# Fitting an antibody to a SirA family protein

An arginine projects from a loop near the N-terminus of the target, a SirA family protein from Pasteurellaceae. The starting antibody Fv meets it with a glutamate from each chain and also reaches a neighboring helix. All structures and binding effects described here are computed, and none is measured in a laboratory.

Target sequence: MPVLDLRRYHCPIPLLMTKDALEKLAKGHYLEIQFGNTSAVKDFEVLCKEMGYRIISCKKLTALNGQIEYEMKISN

Starting design: VH: QVKLQQSGAEFVKAGASVKLSCKTSGYSFNLQTIHWVKQSPGQGLEWIGEIIPLVNKVNYNQKFKGKATLTVDKSSSTAYMHLNSLTSEDSAVYYCTSRVTPGYSWGQGTTVTVSS VL: DIELTQSPLSLPVSLGDQASISCTSSQSFLQNKGPTDIHWYLQKPGQSPKLLIYTVSNRASGVPDRFSGSGSGTDFTLKISRVEAADLGIYFCSQESYYSVTFGGGTKLEIK

Here is the predicted structure of the unmutated complex.
Amino acid sequence: MPVLDLRRYHCPIPLLMTKDALEKLAKGHYLEIQFGNTSAVKDFEVLCKEMGYRIISCKKLTALNGQIEYEMKISN
Amino acid sequence: QVKLQQSGAEFVKAGASVKLSCKTSGYSFNLQTIHWVKQSPGQGLEWIGEIIPLVNKVNYNQKFKGKATLTVDKSSSTAYMHLNSLTSEDSAVYYCTSRVTPGYSWGQGTTVTVSS
Amino acid sequence: DIELTQSPLSLPVSLGDQASISCTSSQSFLQNKGPTDIHWYLQKPGQSPKLLIYTVSNRASGVPDRFSGSGSGTDFTLKISRVEAADLGIYFCSQESYYSVTFGGGTKLEIK
């Protein structure tokens, strides 16, 4: 399953893309997203809670420039 | 996985306009960013611009503002590029590409030939 | 705008040689917000470019491990450990930043 890379997009596009992907996610499948300093973890947590999706994991990564990035796995 | 099928070659006179198409399949159209790239004979690749279909947002290379207009039709998963006021300098191969993580998928290219 | 300069412009090789292609950026990516989106493409004659390496060092699906990418700051390198006939063509580096994409001028990998 490819990672949806949201790092290049500005608000609100990352959340809109994630919502669009989740609405099309089949039951028992996963969506993996990658985002960074243009997005907030809390915003994805709120989206998942309000829409009824489960966050399976959220890994903190360090980019080459020392910035913090995240890879989040979401289940339907 | 993503496939991009571009429209056929165009043979047009200087001063005319042309509309090129790029139909995508194999991935959600809304989760892509569609880019257009020009490759002139003996020259490298030039980025023309991008369109984000989900929000219909377009970003242009300043060099191509006024020359190129990018649009999409979400119902057909197709992106379009309109080139106006054609000159011989517009004769090139034009590619559409799709940014799907990780990396890009490219269409086969459309050759535009502009005659005097 | 970020300019990318490739070197060499032409790289004649014998099959089985090691090849190395340089891409130098006019601006450093060390302070860049977001990923270091330096990508490498191969364009074979009569074909569209194909992605080889994304984000400096990651091989695209189906790309042999004899291709490797490296670099940081302004200097990035593509290496081919053992050149095969299928590797001949023009190699492009590219950069992607917010609302800007640019390409290097290309390096032609050809037989001596």
């Amino acid at each position: 399953m490819p990672v949806l890379d949201l790092r290049r997009y500005h608000c609100p596009i990352p959340l809109l893309m994630t919502k669009d992907a989740l609405e099309k996610l089949a039951k028992g499948h996963y969506l993996e997203i990658q985002f960074g300093n243009t997005s907030a973890v809390k915003d994805f947590e709120v989206l998942c809670k309000e829409m009824g999706y489960r966050i399976i994991s959220c890994k903190k990564l360090t980019a080459l420039n020392g910035q913090i990035e995240y890879e989040m796995k979401i289940s339907n | 996985q993503v496939k991009l099928q571009q429209s056929g070659a165009e043979f047009v006179k200087a001063g005319a306009s042309v509309k090129l198409s790029c139909k995508t399949s194999g991935y959600s159209f809304n989760l892509q960013t569609i880019h257009w790239v020009k490759q002139s004979p003996g020259q490298g690749l030039e980025w023309i611009g991008e369109i984000i279909p989900l929000v219909n947002k377009v970003n242009y290379n300043q060099k191509f503002k006024g020359k190129a207009t990018l649009t999409v039709d979400k119902s057909s998963s197709t992106a379009y590029m309109h080139l106006n006021s054609l000159t011989s300098e517009d004769s090139a191969v034009y590619y559409c590409t799709s940014r799907v993580t990780p990396g890009y998928s490219w269409g086969q290219g459309t050759t535009v030939t502009v005659s005097s | 705008d970020i300019e990318l300069t490739q070197s060499p412009l032409s790289l004649p090789v014998s099959l089985g040689d090691q090849a190395s292609i340089s891409c130098t950026s006019s601006q450093s990516f060390l302070q860049n917000k977001g990923p270091t989106d330096i990508h490498w493409y191969l364009q074979k004659p009569g074909q569209s470019p194909k992605l080889l390496i994304y984000t400096v060092s990651n091989r695209a699906s189906g790309v042999p491990d004899r291709f490797s990418g490296s670099g940081s700051g302004t200097d990035f390198t593509l290496k081919i450990s053992r050149v095969e006939a299928a590797d001949l063509g023009i190699y492009f580096c590219s950069q992607e930043s917010y609302y800007s994409v640019t390409f290097g001028g290309g390096t032609k990998l050809e037989i001596k």

Numbering is sequential along each chain. Antibody residues are marked heavy or light, and unmarked residues belong to the target. Each candidate is built from the running best and compared with it.

## Candidate 1

Heavy S28N/E50R/L54K comes with light E96D. Heavy S28 hydrogen-bonds to K24, heavy L54 packs against the helix at L16, M17 and D20, and both glutamates form salt bridges with R8. The calculation strongly disfavors this candidate and finds no reliable pose. Positive charges facing R8 and the greasy helix are plausible causes.

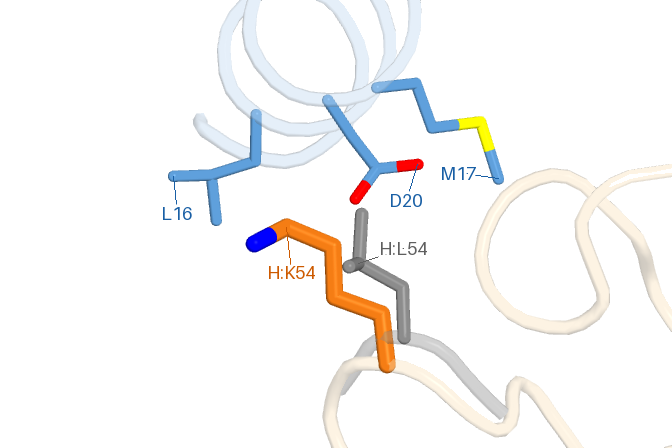
Heavy L54K is overlaid on the earlier pose near L16, M17 and D20, with the old side chain gray, the new one orange and target residues blue. Only one of the repeated predictions is pictured each time, with dashes for its possible hydrogen bonds; the text follows the consensus of the predictions, so the two can differ.

## Candidate 2

Light F29L/Y99D replaces aromatics that graze N65 and H10, respectively. The pair is predicted to boost binding and becomes the running best. Neither new residue makes much contact, but light Y98 now packs against Y9, suggesting an indirect benefit.

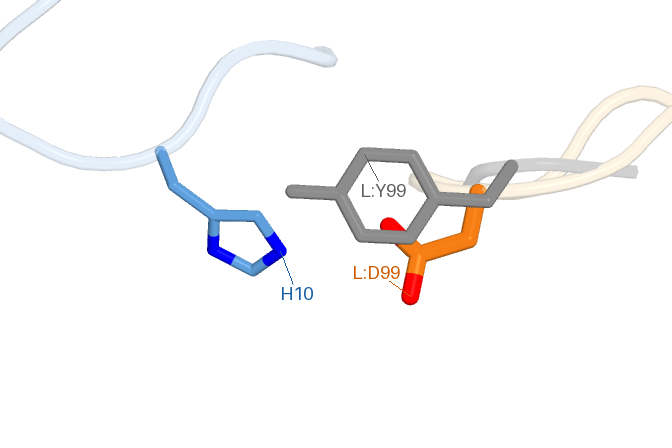
Light Y99D is shown with H10.

## Candidate 3

Heavy E50G removes a salt bridge partner of R8, while light D99E lengthens a residue brushing H10. The candidate scores level with the running best and is set aside. Neither new residue holds a steady contact, so this bridge appears dispensable, perhaps because light E96 remains.

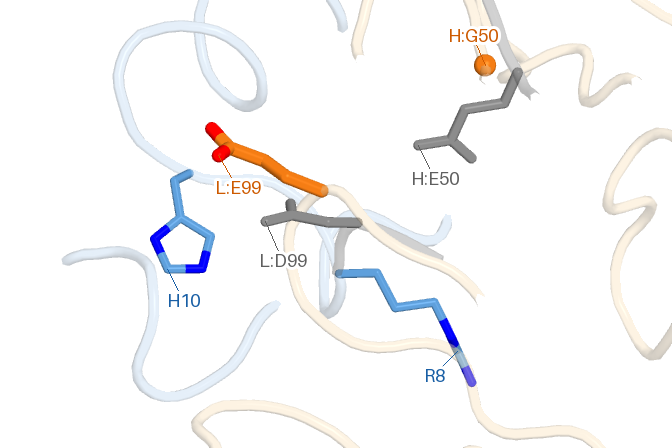
Heavy E50G and light D99E are shown with R8 and H10.

## Candidate 4

Heavy S28T/K57L and light N32I alter the K24 partner, a lysine skimming I13, and a residue whose backbone bonds to N65 and Q67. The result underperforms badly in silico. Light I32 retains the Q67 bond, but heavy T28 loses K24 and heavy N30 loses its hydrogen bond to D20, possibly loosening the hold on the helix.

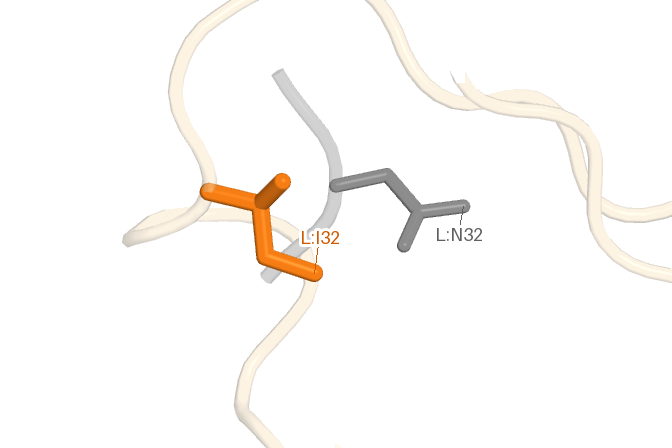
Light N32I is shown with no target residue close enough to draw.

## Candidate 5

Heavy I52P changes a residue packed against Y9. Light N32D/E96H/S97T changes the backbone partner of N65 and Q67, a salt bridge to R8 and a backbone bond to R8. This combination scores far below the running best, with no dependable pose. Proline may distort heavy CDR2, and histidine lacks the negative charge that suits R8.

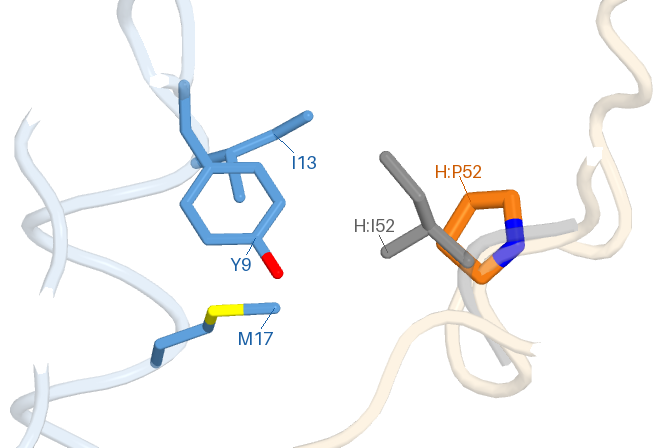
Heavy I52P is overlaid on the earlier pose near Y9, I13 and M17.

## Candidate 6

Heavy K57M/P102K and light V56I replace the lysine skimming I13 and two residues without steady contacts. Predicted binding is essentially unchanged, and the running best stays. Heavy M57 packs against I13, light I56 meets L64, and heavy K102 grazes D5 and Q34, so added contact alone does not ensure a gain.

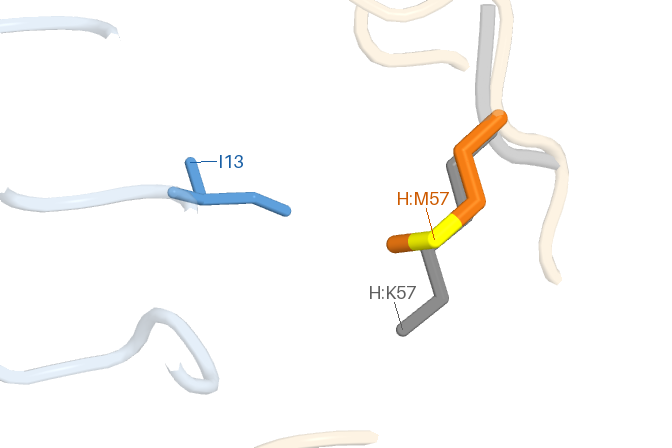
Heavy K57M is shown with I13.

## Candidate 7

Heavy Q32N/V55R changes a glutamine brushing Y9 and M17 and a valine resting on I13. The pair is predicted to diminish binding sharply, and no trustworthy pose emerges. A long, charged arginine probably fits this nonpolar patch poorly.

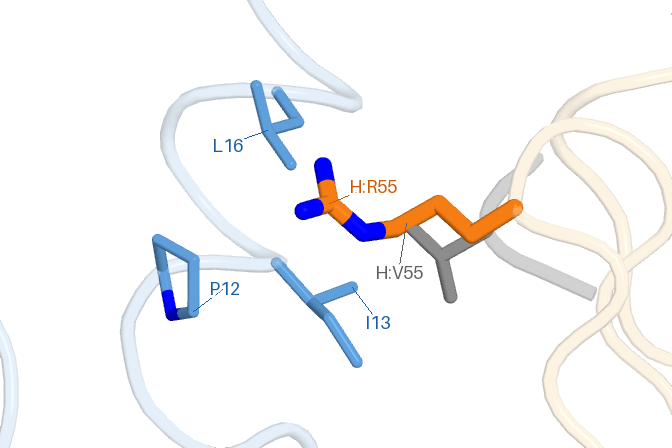
Heavy V55R is overlaid on the earlier pose near P12, I13 and L16.

## Candidate 8

Heavy R99Q/Y104A comes with light N32S/S97N. Heavy R99 forms a salt bridge with D5 and lies against R8 despite their like charges, while heavy Y104 has no steady contact. The light residues make backbone bonds to N65, Q67 and R8. The calculation disfavors the set. Only the N65 bond survives among these, and losing the D5 bridge may outweigh any relief of repulsion.

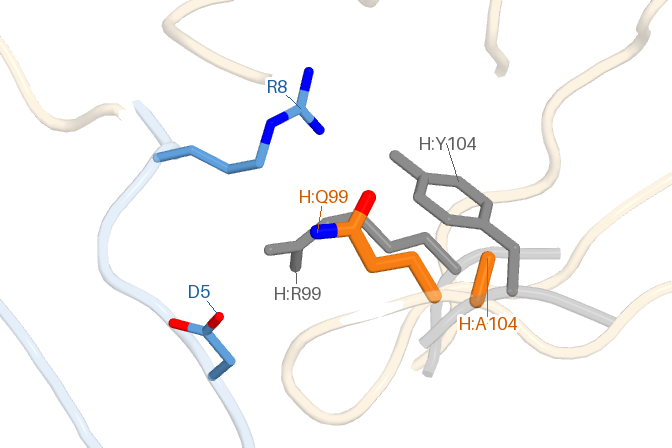
Heavy R99Q/Y104A is shown with D5 and R8.

## Candidate 9

Heavy H35E/I52V/L54N replaces a histidine grazing R8, the isoleucine on Y9 and the leucine on the helix. It falls far below the running best in silico. Heavy E35 still only grazes R8, and heavy V52 packs against Y9 and M17. Heavy N54 hydrogen-bonds to D20 but gives up L16 and M17, probably a poor exchange.

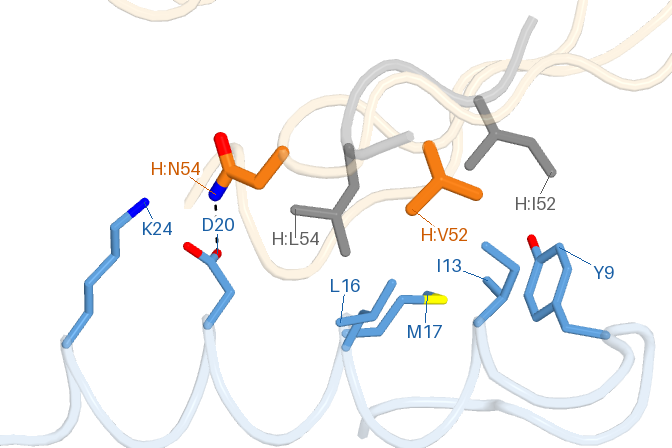
Heavy I52V/L54N is shown with Y9, I13, L16, M17, D20 and K24.

## Candidate 10

Heavy Y27K/R99E changes the partners of P2 and D5. Light S97D/Y98V changes the backbone partner of R8 and a tyrosine spanning R8, Y9 and H10. A large loss of binding is predicted. Heavy E99 gains a salt bridge to R8, which apparently cannot offset the lost contacts with D5, P2 and Y9.

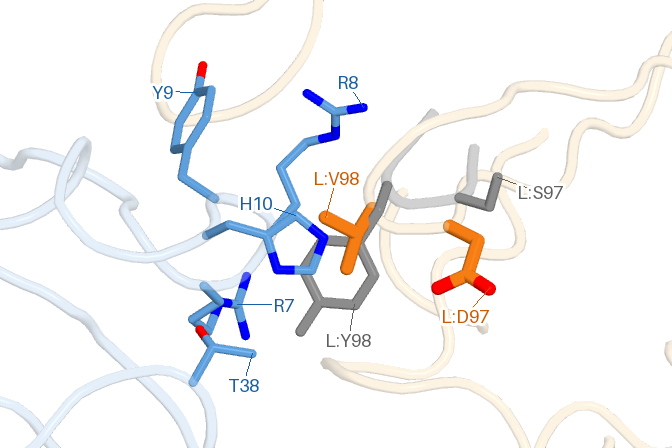
Light S97D/Y98V is shown with R7, R8, Y9, H10 and T38.

## Candidate 11

Heavy S28A/I52M and light Y98F revisit the K24 bond, the Y9 packing and the tyrosine along R8 to H10. Though modest chemically, they are strongly disfavored by the calculation. Heavy M52 keeps Y9, while light F98 trades it for T38. Heavy A28 cannot bond to K24, and heavy N30 again loses D20, which may explain the decline.

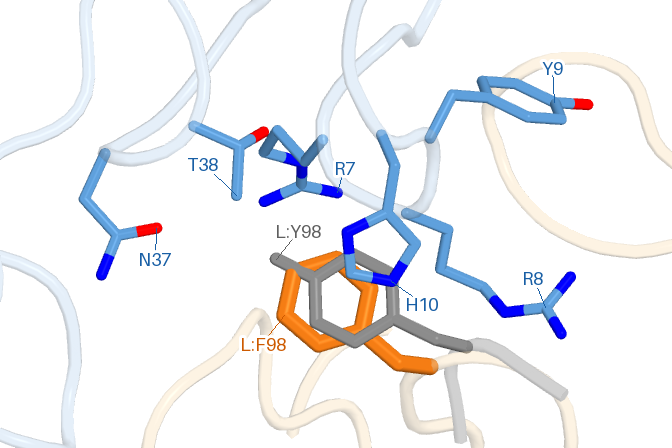
Light Y98F is shown with R7, R8, Y9, H10, N37 and T38.

## Candidate 12

Heavy S28R/L54D puts charges in place of the serine at K24 and the leucine at L16, M17 and D20. The pair scores far below the running best and yields no reliable pose. Repulsion is a likely cause, with arginine approaching K24 and aspartate approaching D20.

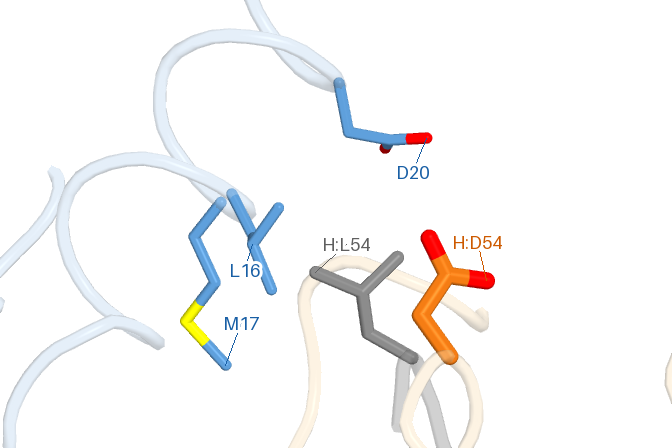
Heavy L54D is overlaid on the earlier pose near L16, M17 and D20.

## Candidate 13

Heavy P102K comes with light N32I/P35Y. The heavy proline has no steady contact, light N32 bonds through its backbone to N65 and Q67, and light P35 rests against R7. This candidate outperforms the running best in silico and replaces it.

Heavy K102 packs against D5 and hydrogen-bonds to Q34, while light I32 keeps the N65 bond. Light Y35 covers both R7 and R8, and aromatic rings often pair well with arginine. The other two substitutions appeared earlier without a gain, which points toward the tyrosine without isolating it.

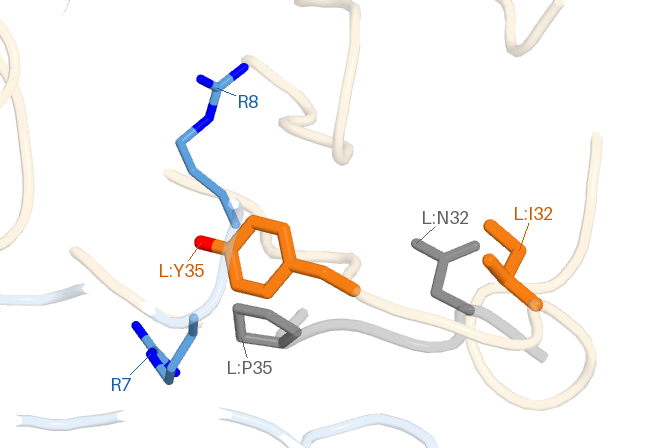
Light N32I/P35Y is shown near R7 and R8, with the old binder overlaid on the new pose.

## Candidate 14

Heavy I52F/L54A alters the packing against Y9, L16 and M17. Light G34Q/Y35Q replaces a glycine whose backbone bonds to N65 and the tyrosine over R7 and R8. Predicted binding diminishes steeply, and the pose is uncertain. Phenylalanine may crowd Y9, while alanine is probably too short to cover the helix.

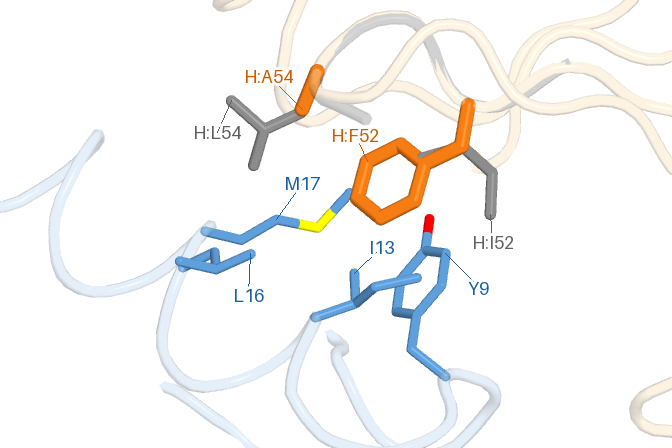
Heavy I52F/L54A is overlaid on the earlier pose near Y9, I13, L16 and M17.

## Candidate 15

Heavy P53A/G103V changes residues without steady contacts. Light V56I/Y98S changes a valine on L64 and the tyrosine along R8 to H10. The calculation favors this candidate, which becomes the running best.

Light I56 stays on L64, and light S98 bonds to the R8 backbone while packing against H10. Elsewhere, heavy S28 and N30 gain hydrogen bonds to D20, and heavy T33 gains one to R8. The loops may settle more snugly, though no single substitution can be credited.

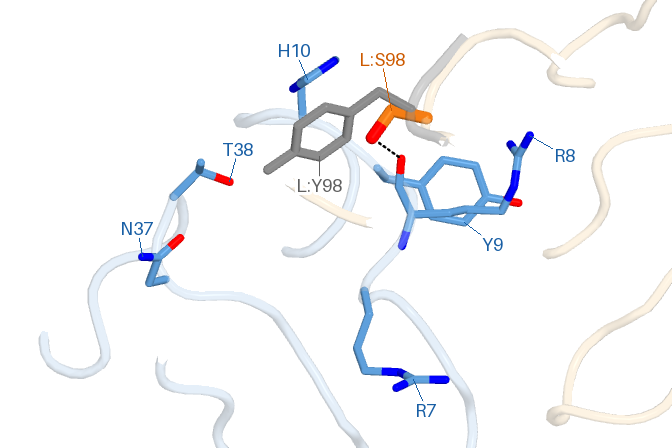
Light Y98S is shown with R7, R8, Y9, H10, N37 and T38.

## Candidate 16

Heavy K102E reverses the charge of a lysine contacting D5 and Q34 near R7. Light T36S/T55Y/E96T changes residues that graze N65, pack against L64 and bridge to R8, respectively. The set underperforms in silico. Light Y55 keeps L64. Heavy E102 gains a bridge to R7 but faces the negative D5, and light T96 only brushes R8, both plausible costs.

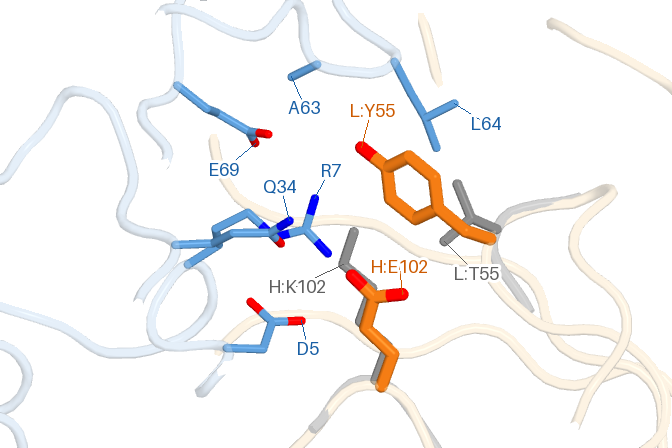
Heavy K102E and light T55Y are shown with D5, R7, Q34, A63, L64 and E69.

## Candidate 17

Heavy E50N neutralizes a salt bridge partner of R8, and light L30I reshapes a residue skimming L64 and N65. The candidate scores about even with the running best and is not kept. Light I30 still grazes N65 and heavy N50 has no steady contact, again suggesting that this bridge is optional.

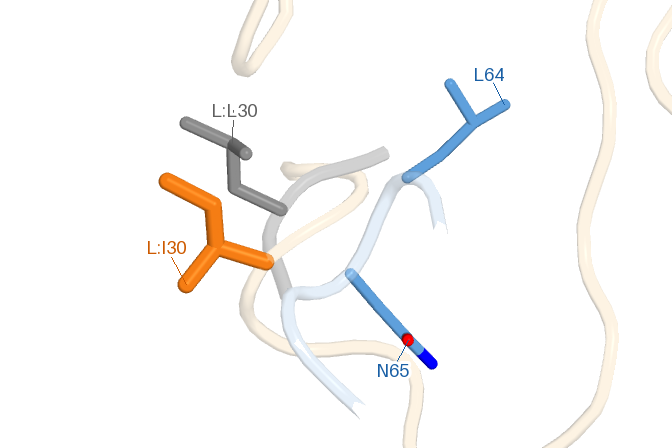
Light L30I is shown with L64 and N65.

## Candidate 18

Heavy V55L/V100T changes a valine brushing I13 and L16 and another that packs against L4 and pairs backbones with D5. Light Y35L replaces the ring over R7 and R8. Together they are predicted to diminish binding greatly. Heavy L55 packs against I13 and L16, and light L35 still meets both arginines, but heavy T100 loses L4. That loss, the missing ring and vanished hydrogen bonds to D20 may all contribute.

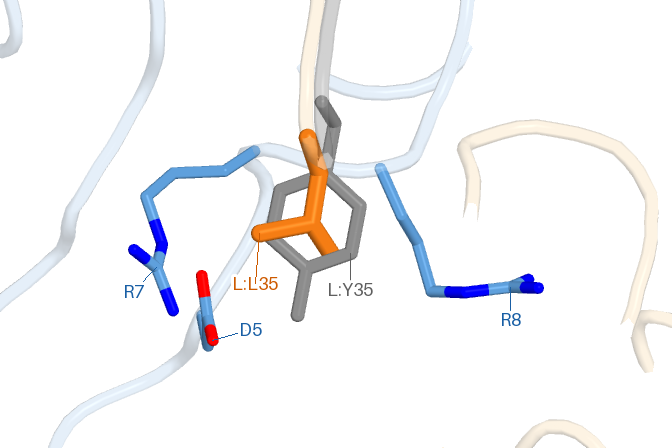
Light Y35L is shown with D5, R7 and R8.

## What this target wants from a binder

Candidate 15 is the overall best and scores far above the start, with a confidently predicted interface. It carries heavy P53A/P102K/G103V and light F29L/N32I/P35Y/V56I/Y98S/Y99D.

Final design: VH: QVKLQQSGAEFVKAGASVKLSCKTSGYSFNLQTIHWVKQSPGQGLEWIGEIIALVNKVNYNQKFKGKATLTVDKSSSTAYMHLNSLTSEDSAVYYCTSRVTKVYSWGQGTTVTVSS VL: DIELTQSPLSLPVSLGDQASISCTSSQSLLQIKGYTDIHWYLQKPGQSPKLLIYTISNRASGVPDRFSGSGSGTDFTLKISRVEAADLGIYFCSQESSDSVTFGGGTKLEIK

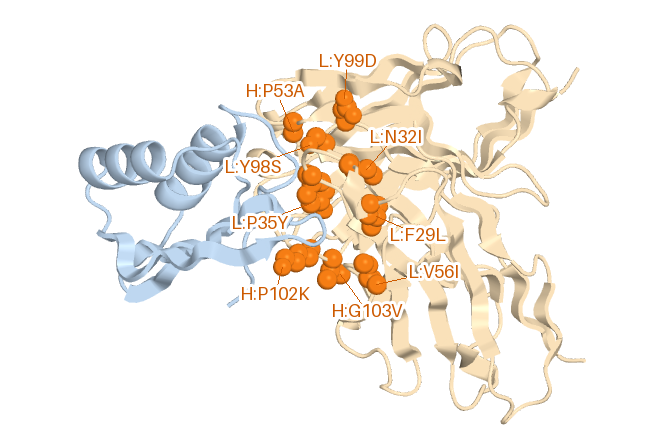
The final complex shows the target in pale blue and the binder in pale orange, with side chains changed from the start as orange spheres.

Because substitutions come in groups, the preferences of individual positions are inferences. Along the loop from L4 to H10, the predictions favor heavy R99 and K102 beside D5, light E96 at R8, and aromatic light Y35 over R7 and R8. Nonpolar heavy V100 covers L4, and small, polar light S98 suits R8 and H10. The light chain also reaches L64 through T55 and I56, and N65 through backbone bonds.

At Y9 and the helix, the predictions favor keeping aliphatic heavy I52, L54 and V55, alongside heavy L31. Heavy S28 and N30 supply short polar side chains for the helix's charged edge at D20 and K24. Every candidate altering heavy 28, 52, 54 or 55 scores far lower, even when the substitution there is conservative.

The predictions argue against charge on the hydrophobic patch, acids facing D5, and removing light E96. Heavy 50, by contrast, tolerates glycine or asparagine, so a modelled salt bridge is not always one the design needs.